# Side-chain variants of a minibinder against a Paenibacillus DUF3888 protein

A tyrosine in a loop marks the binding site on the target, a DUF3888 domain-containing protein from Paenibacillus. Beside it lie nonpolar side chains from the strands and the N-terminal helix, and a short loop of valine and lysine. The binder is an 89-residue helical miniprotein. None of its variants has been made or assayed, so every structure and binding effect described here is a prediction.

Target sequence: MLMLFLLPYIEERLPDIYEPLLTVTPMLYPYMAEVVEVRRANGFRGYSFKCTIEVVPTVGPHIPVGKDRFTFEISVKKVKVIGTQHLKDPDKDHFPPNYADVLR

Starting binder sequence: NNNSAGMSPAETQRQAMNLIMILAIQKLAKQHGASQKTIDQLDDAFASVADKKGSLTVKDIKDVIKKVIKDKKLKKLLVKALEAMDAAQ

Structure prediction before any mutation:
């Protein structure tokens, strides 16, 4: 599964993205991740693809805390994150009160 | 965009999945003691088939594993892993 293979590469980057927003590192669940786009990369050398994955990281009982896109270049030799985009911060106005202490 | 020239979105995703299986196979081989020389040989063989054909099938991946990996135990492990990943799709 493309998603299950790529999620660990995304998980490595979550601490830095969410450190200014949360007191904990959020979790990724495969069902809250989506392949937005897959295309063959331009290049006649080697066989490569660009994949964009959108994730909704969560805390506690799967409470959404953001949204991020990760663009990968995938070739025979390696997987490389070539772009990241932070799309959404936690919704402090609609956050469950019992879990609000994770918000900075 | 549609620069996947003659490839449908479904075929593009299938080819990306096959590439992920190749990367997983190489990682598994390394974890089970394959030398860097062996990893480089797998790498070169996969790239050669992909360059020649423009795509890779699960059969192509299996054939490369069988051609490059001489250790019978490692070969069996990698082929079984490939078949399991393919079936899980």
């Amino acid at each position: 599964m493309l998603m299950l293979f790529l999620l660990p590469y995304i998980e490595e980057r979550l601490p830095d993205i969410y450190e200014p927003l949360l007191t904990v590192t959020p979790m990724l669940y495969p069902y809250m991740a989506e392949v937005v786009e897959v295309r063959r990369a331009n290049g006649f050398r080697g066989y490569s693809f660009k994949c964009t994955i959108e994730v909704v990281p969560t805390v506690g009982p799967h409470i959404p805390v953001g949204k991020d896109r990760f663009t990968f270049e995938i070739s025979v030799k390696k997987v490389k994150v070539i772009g990241t985009q932070h799309l959404k911060d936690p919704d402090k106005d609609h956050f469950p009160p019992n879990y609000a202490d994770v918000l900075r | 965009n549609n620069n996947s020239a003659g490839m449908s979105p479904a075929e593009t995703q299938r080819q990306a999945m096959n590439l992920i299986m190749i990367l997983a196979i190489q990682k598994l081989a390394k974890q089970h003691g394959a030398s860097q020389k062996t990893i480089d040989q797998l790498d070169d063989a996969f790239a050669s088939v992909a360059d020649k054909k423009g795509s890779l099938t699960v059969k192509d991946i299996k054939d490369v594993i069988k051609k490059v990996i001489k250790d019978k135990k490692l070969k069996k492990l990698l082929v079984k892993a490939l078949e399991a990943m393919d079936a899980a799709q």

In the starting model, binder helix 1 lays T12, Q15, A16 and L19 against target F49, while I20 and L23 reach target F5. Binder helix 2 sets F46 against target V76 and A50 against the loop tyrosine, Y47. Each step makes one mutation in the current lead, the highest-ranking design up to that point, and is compared with it.

## The binder's N-terminal loop and the middle of helix 1

Step 1, N3R, leaves predicted binding unchanged. N3, in the binder's N-terminal loop, only grazes target N42, and the longer, positively charged arginine finds no lasting partner. The starting design remains the current lead.

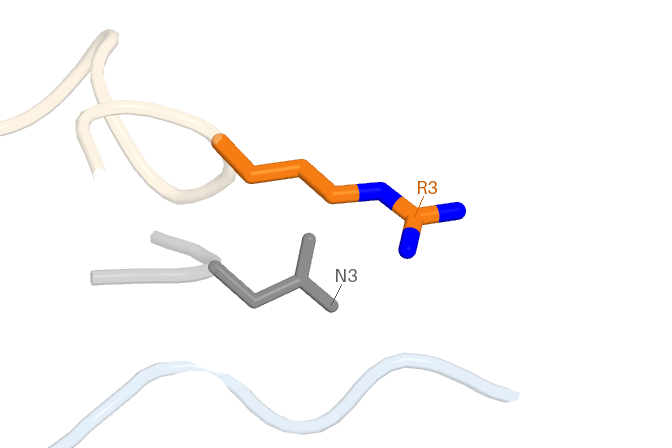
N3R, with the old binder overlaid on the new pose and no target residue near enough to draw; close-ups show the old side chain in gray, the new one in orange and target residues in blue. Each close-up shows one of several predicted models, with close polar atoms joined by dashes; the description keeps to bonds found in a majority of the models.

Step 2, L19Y, ranks about level with the current lead. L19 sits in helix 1 against target Y47, F49, I74, S75 and V76. Tyrosine keeps these neighbors and adds a hydrogen bond to the Y47 backbone, while binder L23 gains contact with target V79. However, target Y47 loses its hydrogen bond with binder Q15 and its contacts with binder A50 and L56. The gains and losses may cancel, and leucine stays.

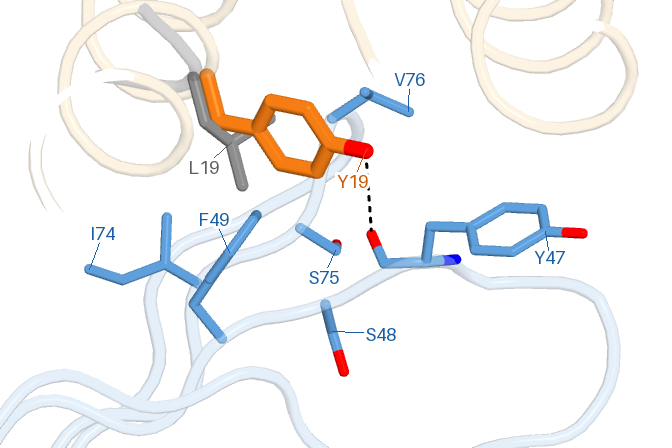
L19Y among target Y47, S48, F49, I74, S75 and V76.

With L23Q in step 3, predicted binding is again unchanged. One helical turn beyond position 19, the leucine touches target F5, V76, K77 and K78. Glutamine keeps the packing against K78 and hydrogen-bonds to the backbone of target S75 and V76, and binder L56 gains a backbone hydrogen bond to target Y47. Polar contacts appear to replace nonpolar ones at about equal value. The mutation is not kept.

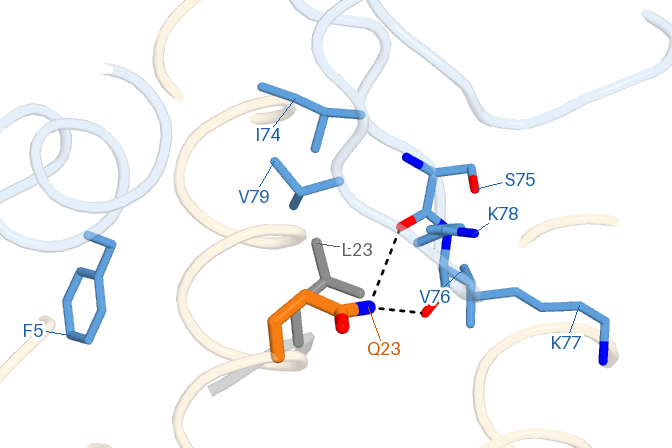
L23Q beside target F5 and the segment from I74 to V79.

## Around target Y47

Step 4, L56F, has no appreciable effect on predicted binding. This binder loop residue rests against target Y47 as either leucine or phenylalanine. The aromatic ring reaches no additional partner, and leucine is retained.

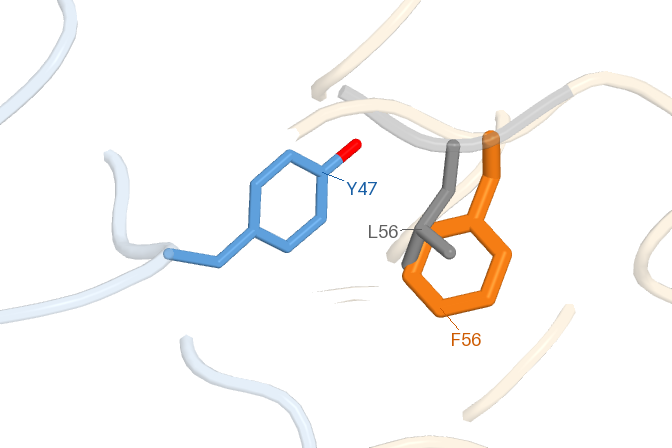
L56F next to target Y47.

Step 5, Q15F, is predicted to weaken binding. In helix 1, Q15 lies against target Y47 and F49 and hydrogen-bonds to Y47. The phenylalanine variant cannot be placed reliably on the target, so its contacts are unknown. A rigid ring with no hydrogen-bonding group may be a poor substitute for the amide, and the mutation is dropped.

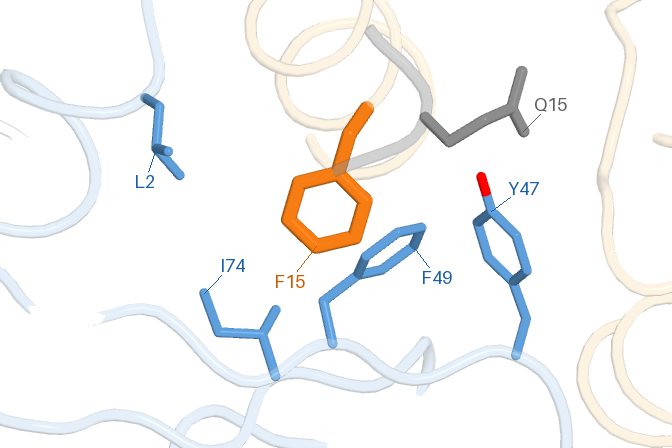
Q15F with target L2, Y47, F49 and I74.

Step 6, Q15R, also ranks lower, and its modelled complex is too uncertain to interpret. Arginine can donate hydrogen bonds, but it is charged and longer than glutamine. Together, the two substitutions suggest that the space beside target Y47 and F49 suits a neutral polar group of modest size. Q15 stays.

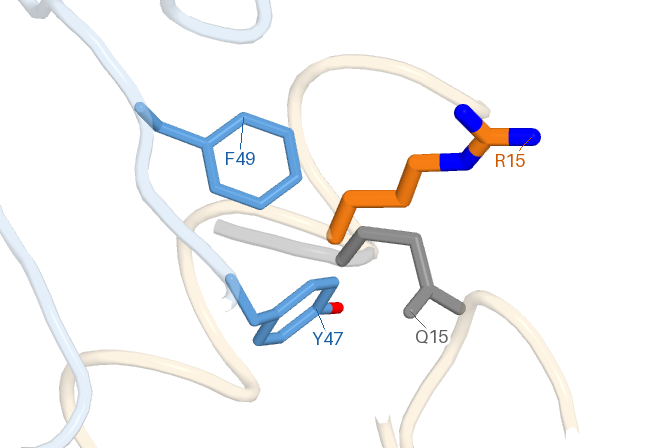
Q15R, overlaid on the earlier design's pose, with target Y47 and F49.

## The target's V76–K77 loop and the interface margins

Step 7, Q26K, is predicted to strengthen binding. Farther along helix 1, Q26 makes only glancing contact with target V76, whereas lysine hydrogen-bonds to the backbone of target V76 and K77. Its long, flexible chain probably brings the amino group within reach of the loop's carbonyl oxygens, which would explain why a positive charge is accepted next to a target lysine. This variant becomes the current lead.

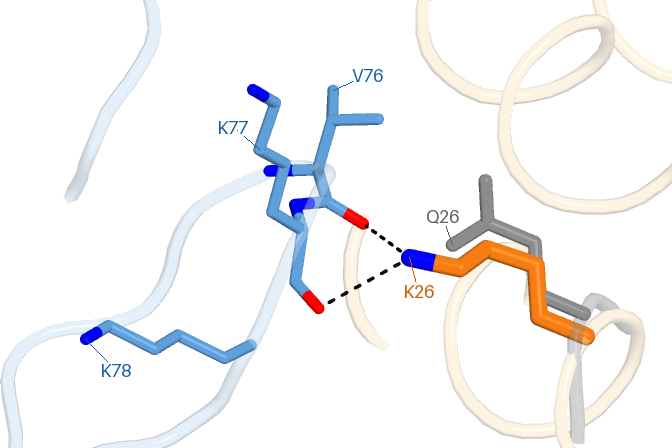
Q26K beside target V76, K77 and K78.

Step 8, L56I, ranks about the same as the new lead. Isoleucine preserves the binder loop's contact with target Y47, although binder L23 loses touch with target K78. As with phenylalanine, the exact shape of the nonpolar group seems to matter little. L56 is kept.

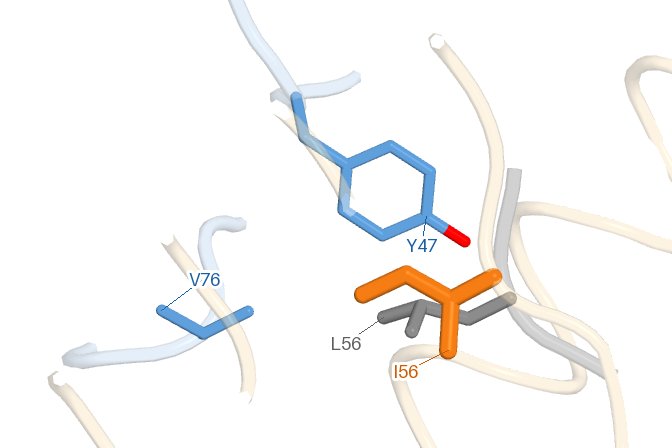
L56I with target Y47 and V76.

After S4N in step 9, predicted binding is unchanged. Serine in the binder's N-terminal loop has no persistent partner, while asparagine lies against target R39. A peripheral contact from a presumably mobile segment may be worth little, and the mutation is not carried forward.

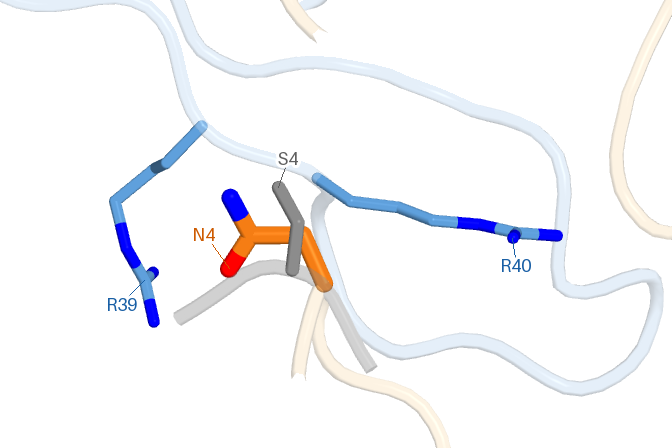
S4N near target R39 and R40.

## Helix 1 along the target's I74–V79 segment

Step 10, L19W, is predicted to weaken binding sharply. Leucine fits among target Y47, F49, I74, S75 and V76, but no dependable bound arrangement emerges with tryptophan. Since tyrosine is tolerated here in the starting design, aromatic character alone is unlikely to be the cause. The larger fused ring may exceed the available room. L19 remains.

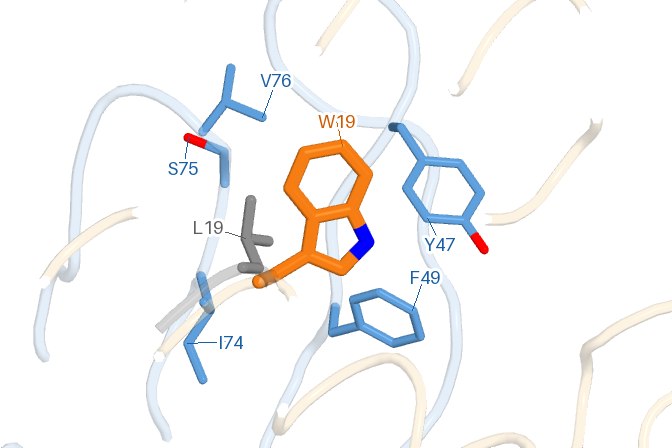
L19W among target Y47, F49, I74, S75 and V76.

Step 11, L23N, improves predicted binding. In the current lead, L23 touches target F5, K77 and K78. Asparagine hydrogen-bonds to the backbone of target S75 and K78 and sits against K78 and V79. Elsewhere, binder I20 gains contact with target L6, and binder G54 loses its backbone hydrogen bond to target R40. Glutamine also reaches the backbone in step 3 without benefit, so the shorter amide may fit better, although that comparison lacks K26. N23 joins K26 in the current lead.

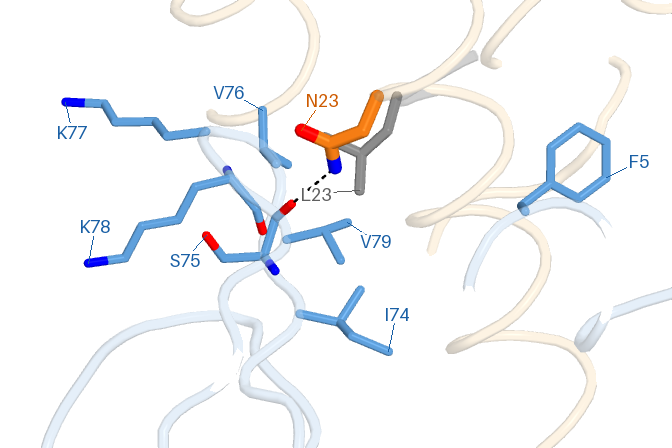
L23N beside target F5 and residues I74 through V79.

Step 12, K26Q, gives what is expected to be a weaker binder. Restoring glutamine removes the hydrogen bonds to the backbone of target V76 and K77 and leaves only a faint contact with V76. The reversal indicates that lysine still contributes when N23 is bonded to the neighboring backbone, and K26 is retained.

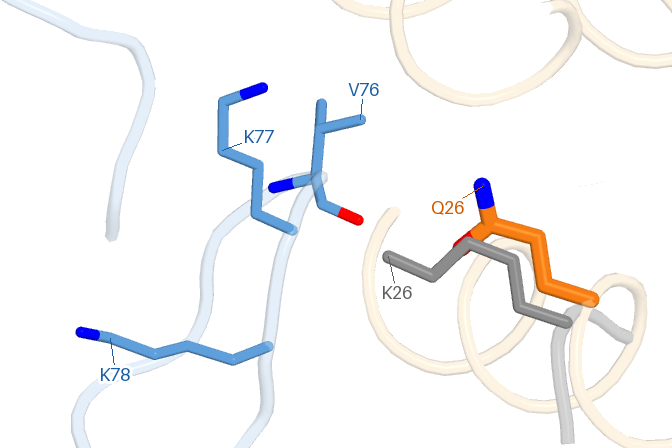
K26Q beside target V76, K77 and K78.

## Binder helix 2 and the adjoining loop

Step 13, A50I, ranks higher. The alanine methyl group in helix 2 touches only target Y47, whereas isoleucine reaches both F44 and Y47. Binder A47 also comes against target F44 and R45, and binder D43 gains a salt bridge with target K77. The larger, branched side chain plausibly covers more of this aromatic loop, though the accompanying contacts may contribute. I50 is carried forward.

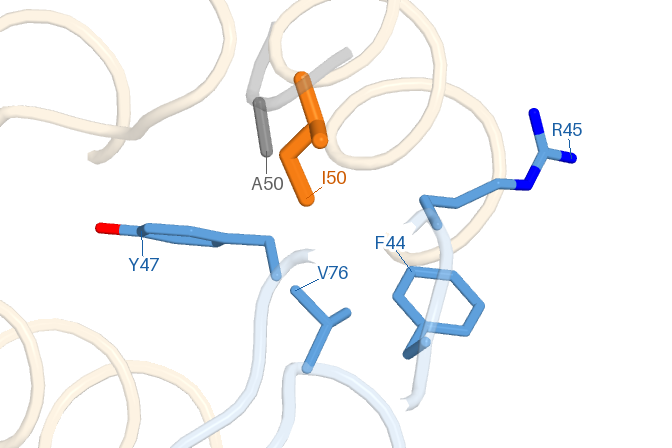
A50I with target F44, R45, Y47 and V76.

With L56K in step 14, predicted binding is greatly reduced. In the current lead, L56 lies against target Y47 and also makes a backbone hydrogen bond to it. Lysine holds no stable contact with the target. Helix 2 is affected too, as binder A47 loses target F44 and R45, and binder I50 loses F44. Given the tolerance for phenylalanine and isoleucine, the likely problem is a charge where the tyrosine ring favors a nonpolar neighbor. Leucine stays.

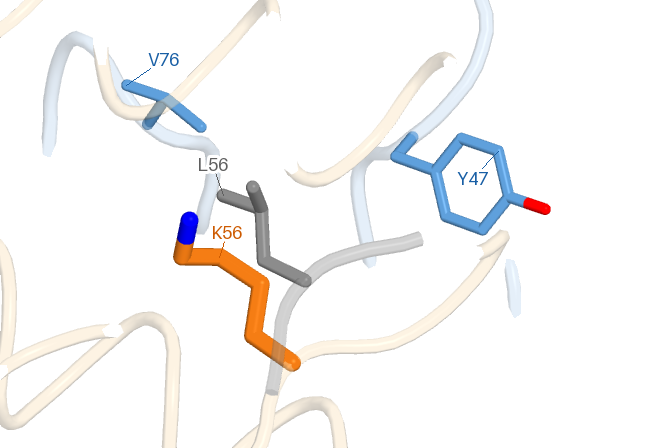
L56K with target Y47 and V76.

Step 15, A47L, is predicted to strengthen binding. Binder A47 in helix 2 touches target F44 and R45, while leucine meets target V76 instead. Binder I50 loses contact with target F44, and salt bridges disappear between binder D43 and target K77 and between binder D51 and target R45. Burying the valine may outweigh ion pairs that compete with water, but the contacts alone do not clearly explain the gain. L47 enters the current lead.

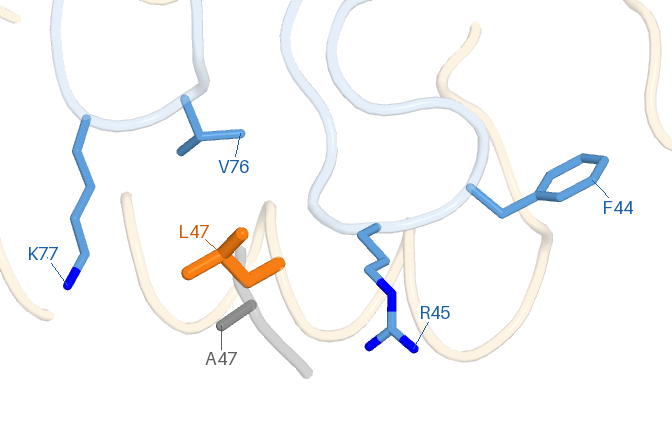
A47L with target F44, R45, V76 and K77.

## The flanks of helix 1 and the helix 4 contact

Step 16, K26D, reduces predicted binding. Lysine's hydrogen bonds to the backbone of target V76 and K77 are lost, and aspartate only brushes V76. Being short and negatively charged, it is poorly suited to backbone carbonyls, which need a donor. A new hydrogen bond from binder N23 to the target V76 backbone apparently does not compensate, and K26 is kept.

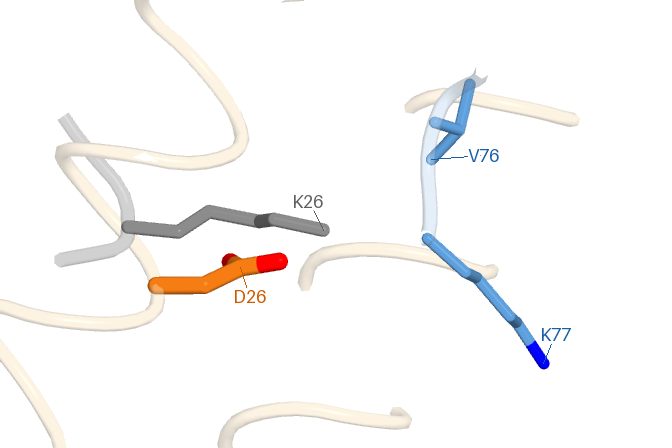
K26D beside target V76 and K77.

Step 17, M85L, leaves predicted binding essentially as it is. M85 in binder helix 4 rests against target L2, while the shorter leucine only skims target M1 and L2. This contact seems to contribute little, and the current lead keeps methionine.

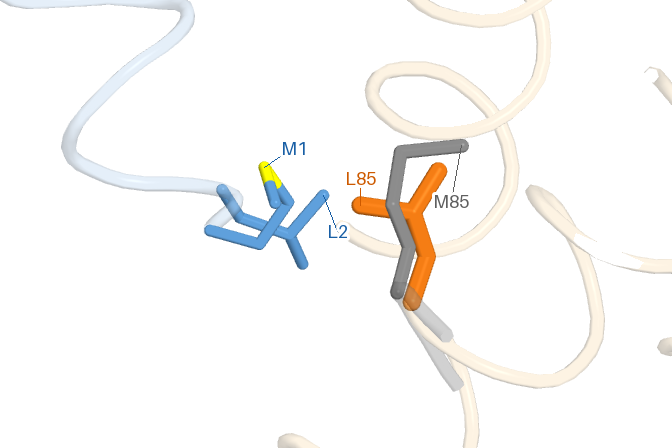
M85L near target M1 and L2.

Step 18, T12W, ranks lower. T12 in helix 1 lies against the target strand residues V38, R39 and F49. Tryptophan keeps all of these and adds target R40, so lost contacts do not explain the result. The bulky ring may fit awkwardly where the helix approaches the strands. T12 is retained.

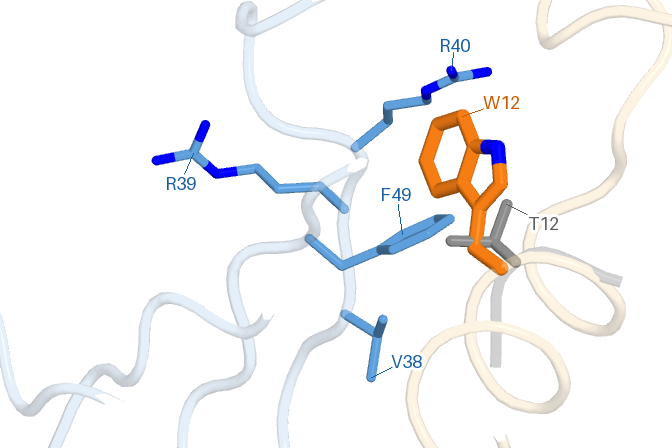
T12W with target V38, R39, R40 and F49.

## The whole interface

The best design overall is the lead from step 15, which carries L23N/Q26K/A47L/A50I. It is expected to be a much stronger binder than the starting design, and its interface is modelled with confidence.

Final binder sequence: NNNSAGMSPAETQRQAMNLIMINAIKKLAKQHGASQKTIDQLDDAFLSVIDKKGSLTVKDIKDVIKKVIKDKKLKKLLVKALEAMDAAQ

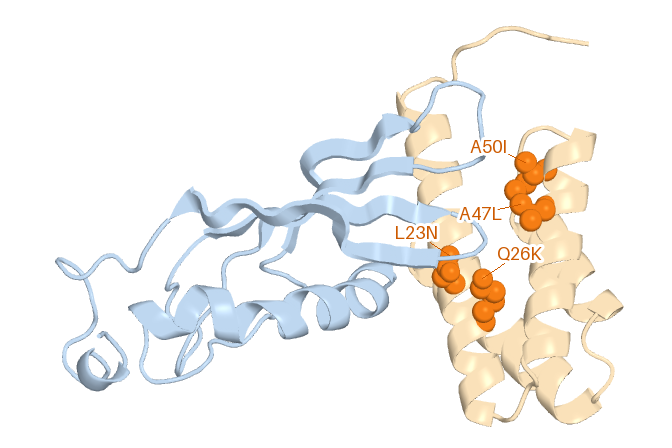
The final complex, with the target in pale blue, the binder in pale orange and the side chains of L23N/Q26K/A47L/A50I as orange spheres.

The predictions favor a closely fitted helix across target Y47, F49 and I74. Binder L19 occupies the center, the neutral amide of Q15 hydrogen-bonds to target Y47, and a compact T12 faces the strands. Binder A16 and I20 extend this surface but are not varied here.

Along target S75 to K78, the preference is for side chains that hydrogen-bond to the backbone: a short amide at binder position 23 and a long donor, lysine, at 26. On helix 2, larger aliphatic residues rank above alanine, with binder L47 against target V76 and binder I50 against target Y47. Binder position 56 accepts leucine, isoleucine or phenylalanine, although it is not among the steady contacts of the final model.

The changes to avoid, according to the predictions, are above all tryptophan at binder position 19 and lysine at 56, followed by tryptophan at 12, phenylalanine or arginine at 15, and glutamine or aspartate at 26.